# Designing a minibinder against TusB

Our target is the sulfurtransferase complex subunit TusB from Shewanella.

Target sequence: MNVLHHISTSTNQDNALAVCLAYVQQDDTIVLSGDAVYPLAQGLQQHDYLHQYSVKLIENDVVARGLSEHYQNHQLISYDEFVSLTLVHKKVISW

Starting binder: MLETMKKNYDRLEKSGLSAEEKLDRAIVVYEFMKERGLTPEEVALFIKYKNKYRDEIEKAEAQ

The two are predicted to dock like this:
């Protein structure tokens, strides 16, 4: 079963991403929006989850925060693409 | 955001999803859009579909 995981808070606000990473499966997708698009403190742990899982970020939120150079273009999704993801995944969880 | 919401509801209506599954997705999308600012028209559109799916769930449970 593939699950869409939606994270909208930074690691400074709560532990949502950390909890999500404890449950995420290989065929799941993680969508980062709002303040969640801020990169974590630099370290291998941040780079590992971006390589280990399908991670998408809301383009408008990335651009608004000046973070476009931190992410590859294929990771950035529109609002329409986010909505499409909610339909194609078996379940949606907001952390 | 109105066009994105209309597209979402059109796709939900054409899906094979249960009313409960449609409601869950409508709420997720609404909460996501709400953080970015919704017009009164967009809120009204959500309420329309929320009520529709709630009524459909109640009908299914009454069967």
């Amino acid at each position: 079963m593939n699950v869409l995981h939606h994270i909208s808070t930074s690691t400074n606000q709560d532990n949502a991403l950390a909890v999500c990473l404890a449950y995420v499966q290989q065929d799941d997708t993680i969508v980062l929006s709002g303040d969640a698009v801020y990169p974590l403190a630099q370290g291998l742990q941040q780079h590992d989850y971006l390589h280990q899982y399908s991670v998408k970020l809301i383009e408008n939120d990335v651009v608004a925060r000046g973070l476009s150079e931190h992410y590859q273009n294929h990771q950035l999704i529109s609002y329409d693409e986010f909505v499409s993801l909610t339909l194609v995944h078996k379940k949606v969880i907001s952390w | 955001m109105l066009e994105t919401m209309k597209k979402n509801y059109d796709r939900l209506e054409k899906s094979g999803l249960s009313a409960e599954e449609k409601l869950d997705r409508a709420i997720v999308v609404y909460e996501f859009m709400k953080e970015r600012g919704l017009t009164p028209e967009e809120v009204a559109l959500f309420i329309k579909y929320k009520n529709k799916y709630r009524d459909e769930i109640e009908k299914a449970e009454a069967q």

Every structure and outcome here is a computer prediction, and none has been confirmed by experiment.

## Candidate 1

We begin with three mutations in the binder, R11->E, R25->F and F32->W. Together they are predicted to destabilize the complex severely.

Look at what they replace. On helix 1, R11 hydrogen-bonds to the target's S84. On helix 2, R25 hydrogen-bonds to the target backbone at T86, H89 and K90, while F32 nestles against the target's I58, Y79 and F82. The model cannot place the mutant reliably. Phenylalanine cannot supply arginine's hydrogen bonds, but any of the three mutations could be responsible.

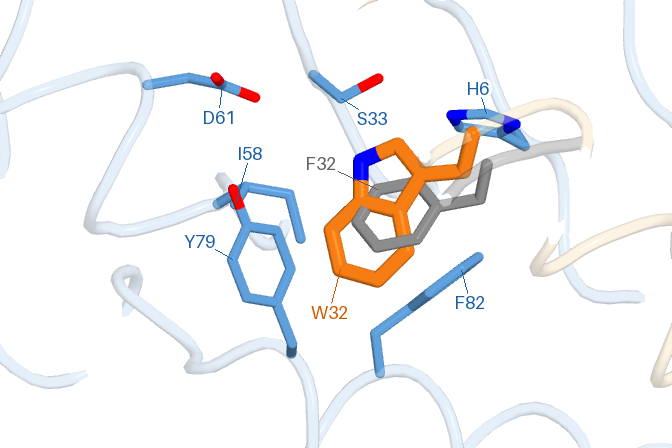
F32->W near the target's I58, Y79 and F82, with the old side chain in gray, the new one in orange and target residues in blue. In every panel, a dashed line is a polar contact in that particular model; the description keeps to bonds found in a majority of the models.

## Candidate 2

Back at the starting design, we try R11->N, V29->H and E35->Q. By the model, this candidate is less likely to bind.

Originally, V29 rests on the target's V83, R11 reaches its S84 and L87, and E35 only grazes its S8. The new contacts are uncertain. A polar histidine may suit V83 poorly, or the shorter asparagine may fall short of arginine's partners.

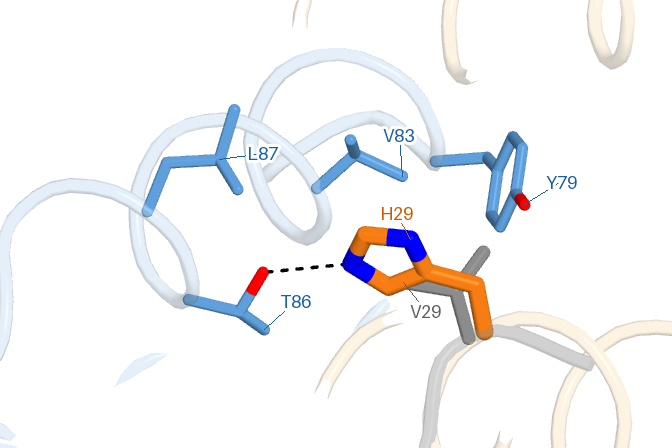
V29->H beside the target's Y79, V83, T86 and L87.

## Candidate 3

Next come N8->Y, R36->D and E42->A. The predicted stability of the complex is about the same, so we keep the starting design.

Like N8, Y8 touches the target's V83, and it adds packing on L87 and a hydrogen bond to T86. D36 keeps contact with the target's Y79 but gives up arginine's salt bridge to D61. Binder position 42 has no lasting contact either way. Perhaps a gain and a loss cancel.

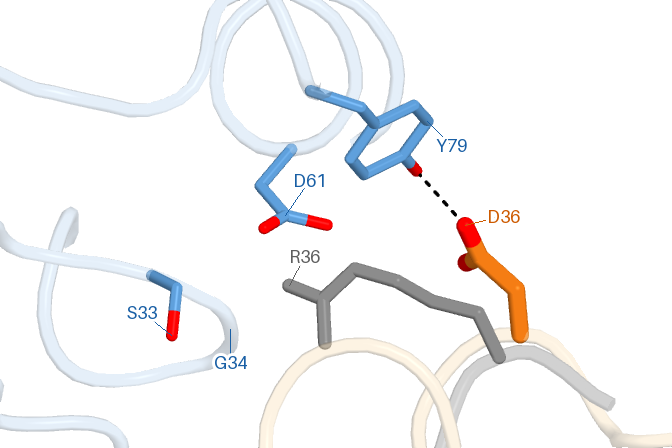
R36->D with the target's D61 and Y79.

## Candidate 4

What about F32->R alone? The model makes this candidate far less likely to bind.

This time we can assign the effect to one position. The mutant has no dependable pose, but we can infer that the largely hydrophobic patch formed by the target's I58, Y79 and F82 accommodates a phenyl ring much better than a charged side chain.

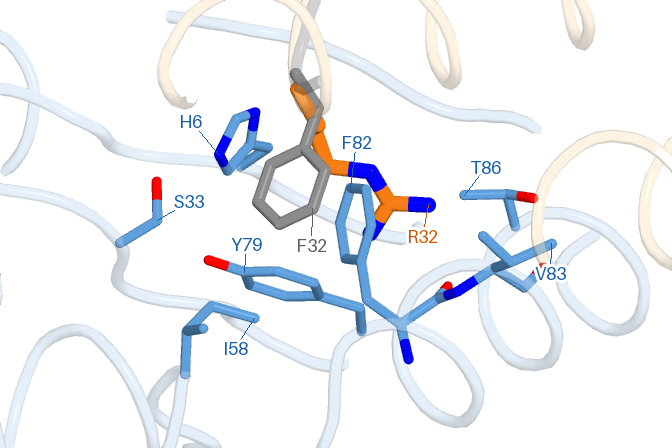
F32->R laid onto the earlier design's pose, among the target's I58, Y79 and F82.

## Candidate 5

Now we combine R11->A, R25->K and R36->M, which are predicted to destabilize the complex.

Each arginine has polar partners on the target: S84 for R11, the backbone around H89 for R25, and D61 and Y79 for R36. Alanine and methionine cannot replace those bonds, and lysine keeps the charge without arginine's broad, hydrogen-bonding tip. That is a plausible explanation, though the mutant's position is too uncertain to check it.

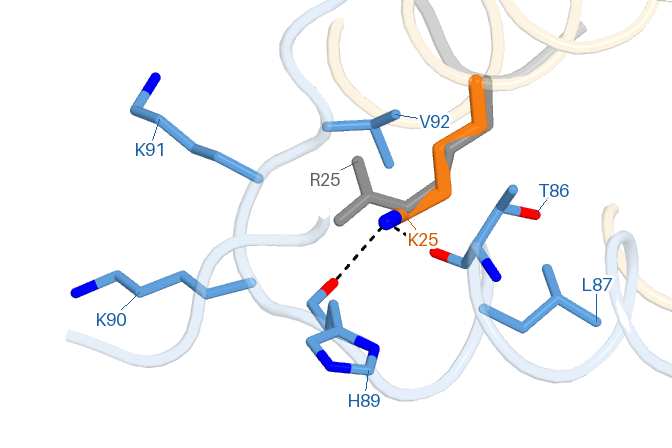
R25->K near the target's T86, H89 and K90.

## Candidate 6

With M1->F, N8->S and V28->A, binding becomes less likely in the model.

The original residues lie against the target's Y79, V83 and V92, respectively. Shrinking the side chains at 8 and 28 may leave gaps, but with no trustworthy structure we cannot separate that from the new ring at position 1.

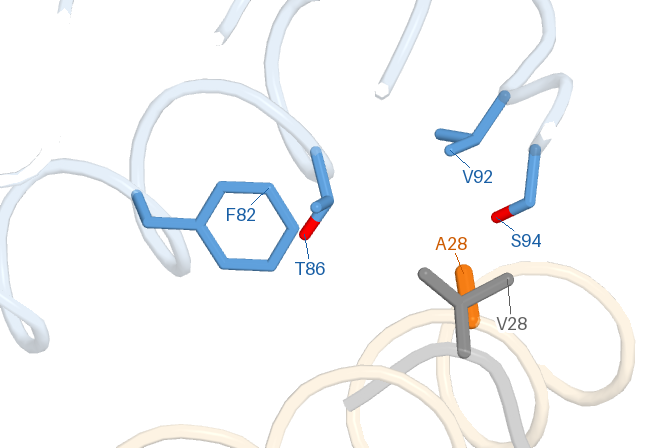
V28->A beside the target's F82, T86, V92 and S94.

## Candidate 7

Here we make a single mutation, K7->R. The candidate is about as likely to bind as before, by the model.

Lysine only brushes the target's D80, whereas arginine forms a salt bridge with it. So an attractive new contact need not improve the prediction. The starting sequence is still the best design so far.

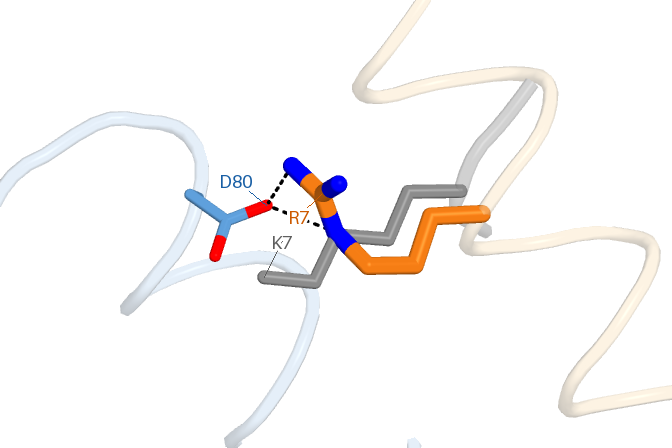
K7->R next to the target's D80.

## Candidate 8

Now consider N8->F. It is predicted to stabilize the complex greatly, and it gives us a new best design so far.

Asparagine touches the target's V83, while phenylalanine spans both V83 and L87. These hydrophobic residues sit one helical turn apart, and covering them together probably explains the gain. Other contacts adjust too: the binder's T4 now meets the target's Y79 and R25 meets its V92, while R36 loses its hydrogen bond to Y79.

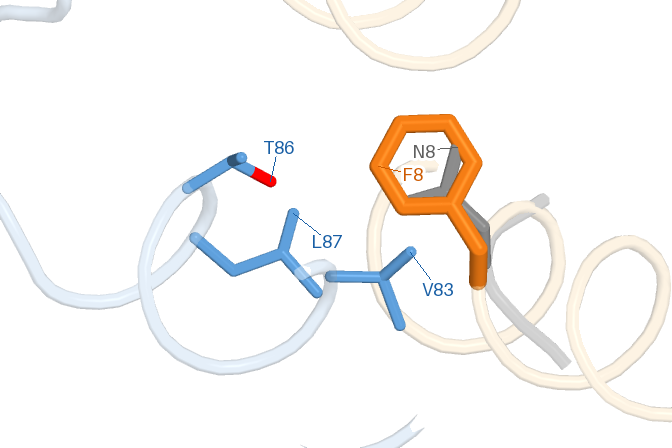
N8->F with the target's V83, T86 and L87.

## Candidate 9

Carrying F8 forward, we revisit K7->R. Predicted stability is essentially unchanged.

In this background, K7 already forms a salt bridge with the target's D80. Arginine simply does the same job, and the best design so far keeps its lysine.

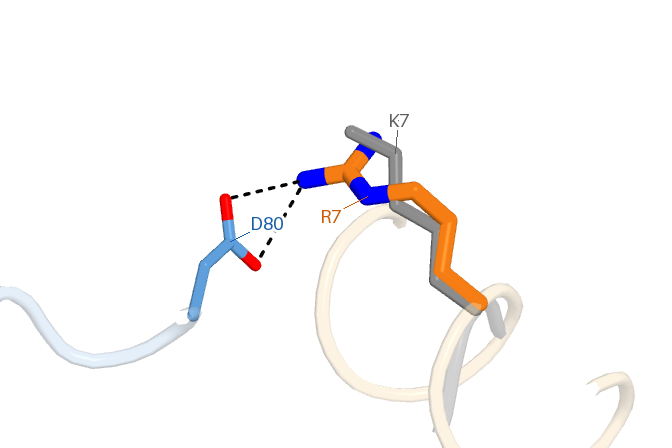
K7->R and the target's D80.

## Candidate 10

We next apply T4->I, K7->R and M33->F to the F8 design. By the model, the result is more likely to bind, and all three mutations enter the best design so far.

I4 gives up threonine's hydrogen bond to the target's D80 and its contact with Y79, but still lies against D80 and V83. R7 preserves the salt bridge. Where M33 scarcely reaches the target's Y79 and V83, F33 settles against both. That fuller packing is an appealing explanation, although no candidate isolates it.

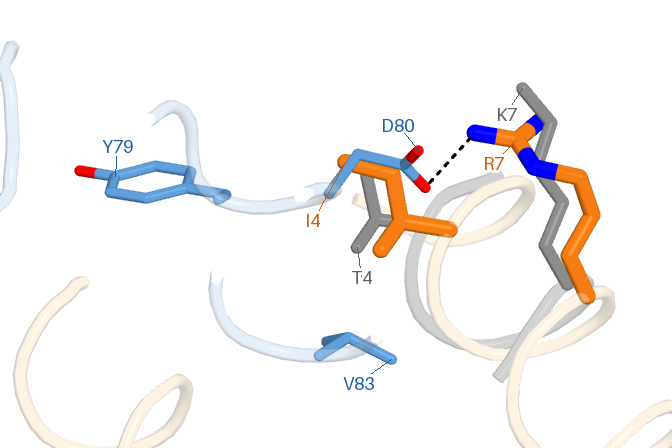
T4->I and K7->R near the target's Y79, D80 and V83.

## Candidate 11

From there we try F8->D, V28->L and F32->M. The prediction is a strongly destabilized complex.

We get no reliable pose, so we reason from the old contacts. Aspartate puts a charge where F8 covers the target's V83 and L87. Methionine removes the ring facing its I58, Y79 and F82, and leucine adds bulk beside its V92. Each could contribute.

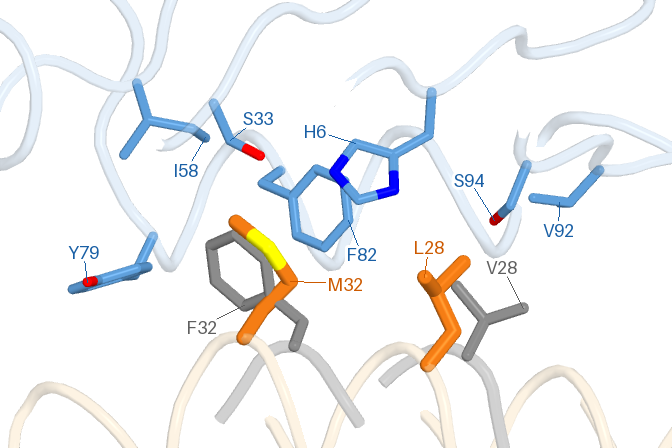
F32->M and V28->L among the target's I58, Y79, F82 and V92.

## Candidate 12

Take R25->N on its own. Binding becomes far less likely, according to the model.

Arginine reaches the target backbone at T86, H89 and K90, where a helix gives way to a loop, and it also leans on T86 and V92. Asparagine merely skims this region, and the hydrogen bonds disappear. Elsewhere, I4 loses contact with the target's D80, and V29 with its V83. Being polar is apparently not enough here without arginine's length and charged tip.

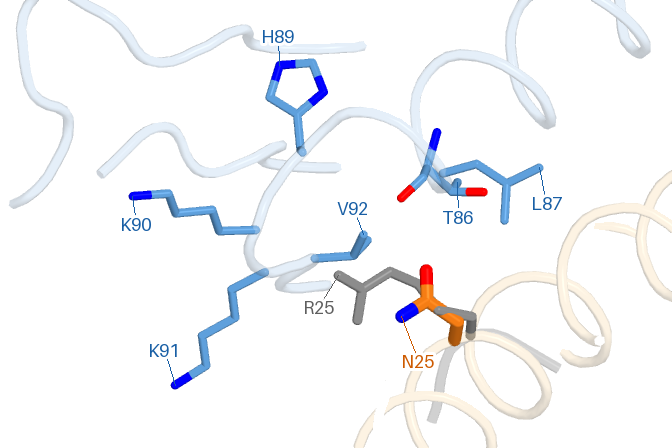
R25->N beside the target's T86, H89, K90 and V92.

## Candidate 13

Our next set is R7->V, D24->E and F33->R, and it is predicted to destabilize the complex sharply.

Valine cannot keep R7's salt bridge with the target's D80, and arginine brings a charge to where F33 meets its Y79 and V83. D24 has only a glancing contact with the target's V92. The changes in charge are natural suspects, but the model leaves the new arrangement unresolved.

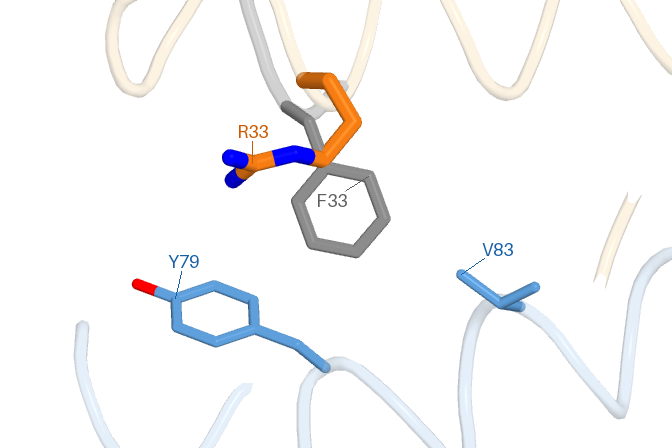
F33->R with the target's Y79 and V83.

## Candidate 14

Now we change helix 1 with I4->N, R7->Y and F8->T. The modelled likelihood of binding stays about level, and we do not carry these forward.

T8 retains the target's V83 but loses L87, and F33 also slips off V83. Meanwhile N4 touches the target's Y79 and hydrogen-bonds to D80. Y7 trades the salt bridge for packing on the target's D80 and V83 and a hydrogen bond to S84, and R25 picks up L87. These contacts may compensate for losing F8.

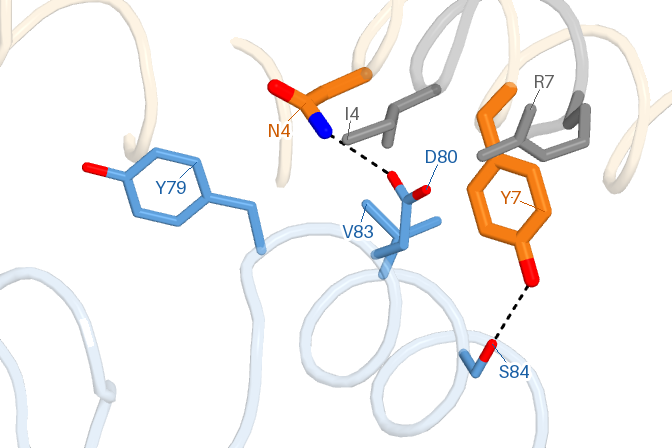
I4->N and R7->Y near the target's Y79, D80, V83 and S84.

## Candidate 15

What happens with I4->T, F8->Y and R36->D? They are predicted to destabilize the complex greatly.

T4 hydrogen-bonds to the target's D80, and Y8 keeps the ring's contacts while bonding to the target's T86. However, D36 replaces a salt bridge with a negative charge close to the target's D61, and the binder's L12 loses L87. Repulsion may contribute, but candidate 3 also carries Y8 and D36 without a net penalty. There, tyrosine replaces asparagine rather than phenylalanine, perhaps providing an offset that is missing here.

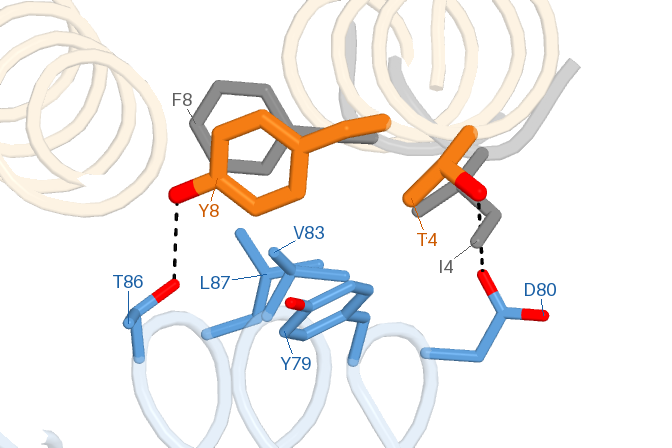
F8->Y and I4->T with the target's D80, V83, T86 and L87.

## Candidate 16

We turn to A62->N, which leaves predicted stability much as it is.

This position sits on the binder's helix 3, and neither side chain makes a persistent contact with the target. We keep the alanine.

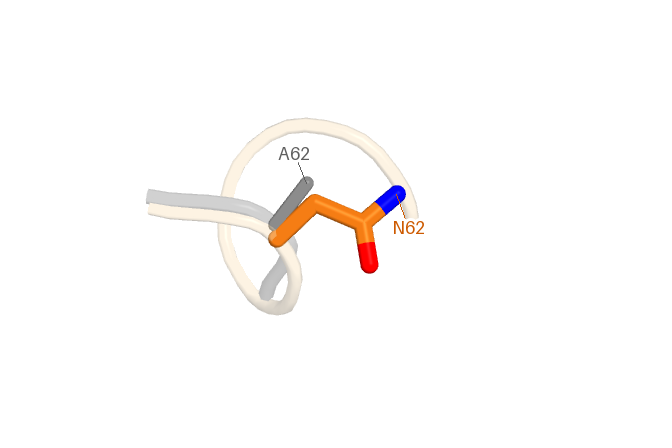
A62->N, with no target residue close enough to be drawn.

## Candidate 17

Next is L17->F. By the model, binding is about equally likely.

Leucine, in a binder loop, has no regular partner on the target, while phenylalanine reaches L87. The binder's F8, R11 and L12 already cover that residue, so another contact may have little to add. We keep L17.

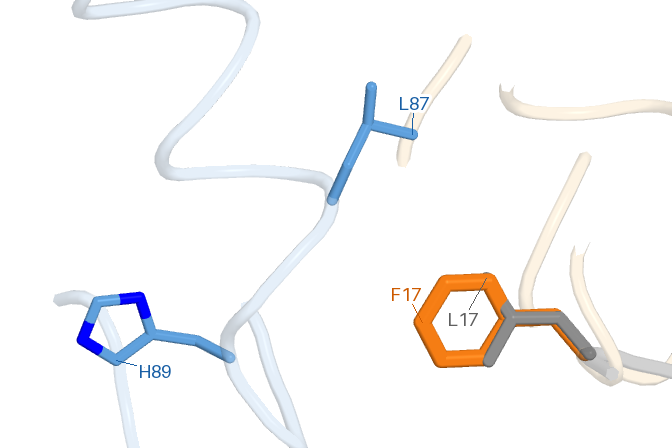
L17->F near the target's L87 and H89.

## Candidate 18

Here we combine L12->V, V29->W and R36->M. This candidate is much less likely to bind, by the model.

W29 keeps valine's contacts with the target's V83 and T86, adding L87 and a hydrogen bond to T86. Yet V12 hardly reaches L87, and M36 stays on the target's Y79 without the salt bridge to D61. The binder's I4 also loses D80 and V83, and its F8 loses L87. The bulky tryptophan may be wedging helix 1 away, though we cannot separate the three effects.

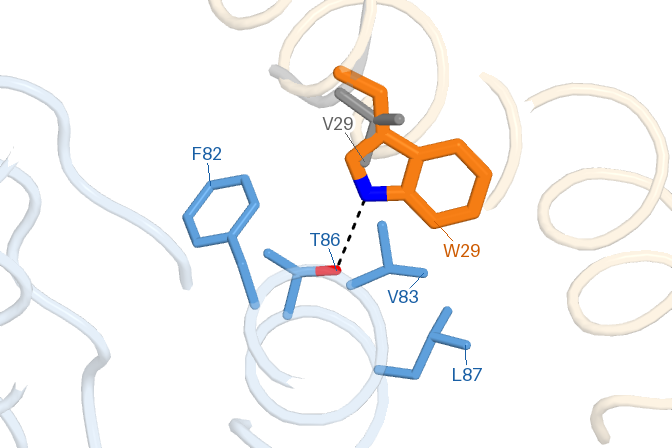
V29->W among the target's F82, V83, T86 and L87.

## What this target wants from a binder

Our best design overall is candidate 10, which carries T4->I, K7->R, N8->F and M33->F. By the model, it is far more likely to bind than the starting design, and its interface is predicted with confidence.

Final binder: MLEIMKRFYDRLEKSGLSAEEKLDRAIVVYEFFKERGLTPEEVALFIKYKNKYRDEIEKAEAQ

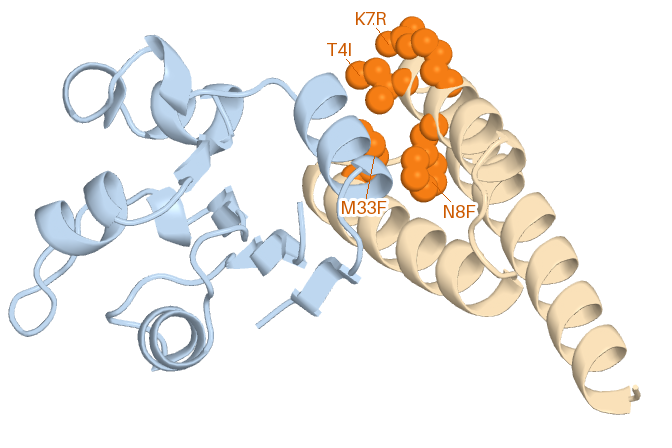
The whole final complex, with the target in pale blue, the binder in pale orange and side chains that differ from the start as orange spheres.

So what should you take home? The predictions favor hydrophobic cover along the target helix that carries Y79, F82, V83 and L87. Phenylalanine at binder position 8 brings the clearest gain, although threonine is tolerated there when positions 4 and 7 change with it. F32 fits against the target's I58, Y79 and F82. I4 and F33 flank its V83, with evidence only as part of a group, and the binder's L12, V28 and V29 complete the surface.

Around that surface, the predictions favor long, positively charged side chains. The strongest case is R25, which hydrogen-bonds to the target backbone. R36 pairs with the target's D61, R11 bonds to its S84, and either lysine or arginine at position 7 serves its D80.

The predictions argue against a charged arginine at 32 or a short asparagine at 25. Less directly, they caution against charges at 8 and 33, an acid facing the target's D61, and a bulky residue at 29. And judge each new contact by what happens to the rest of the interface, because several candidates gain one with no predicted benefit.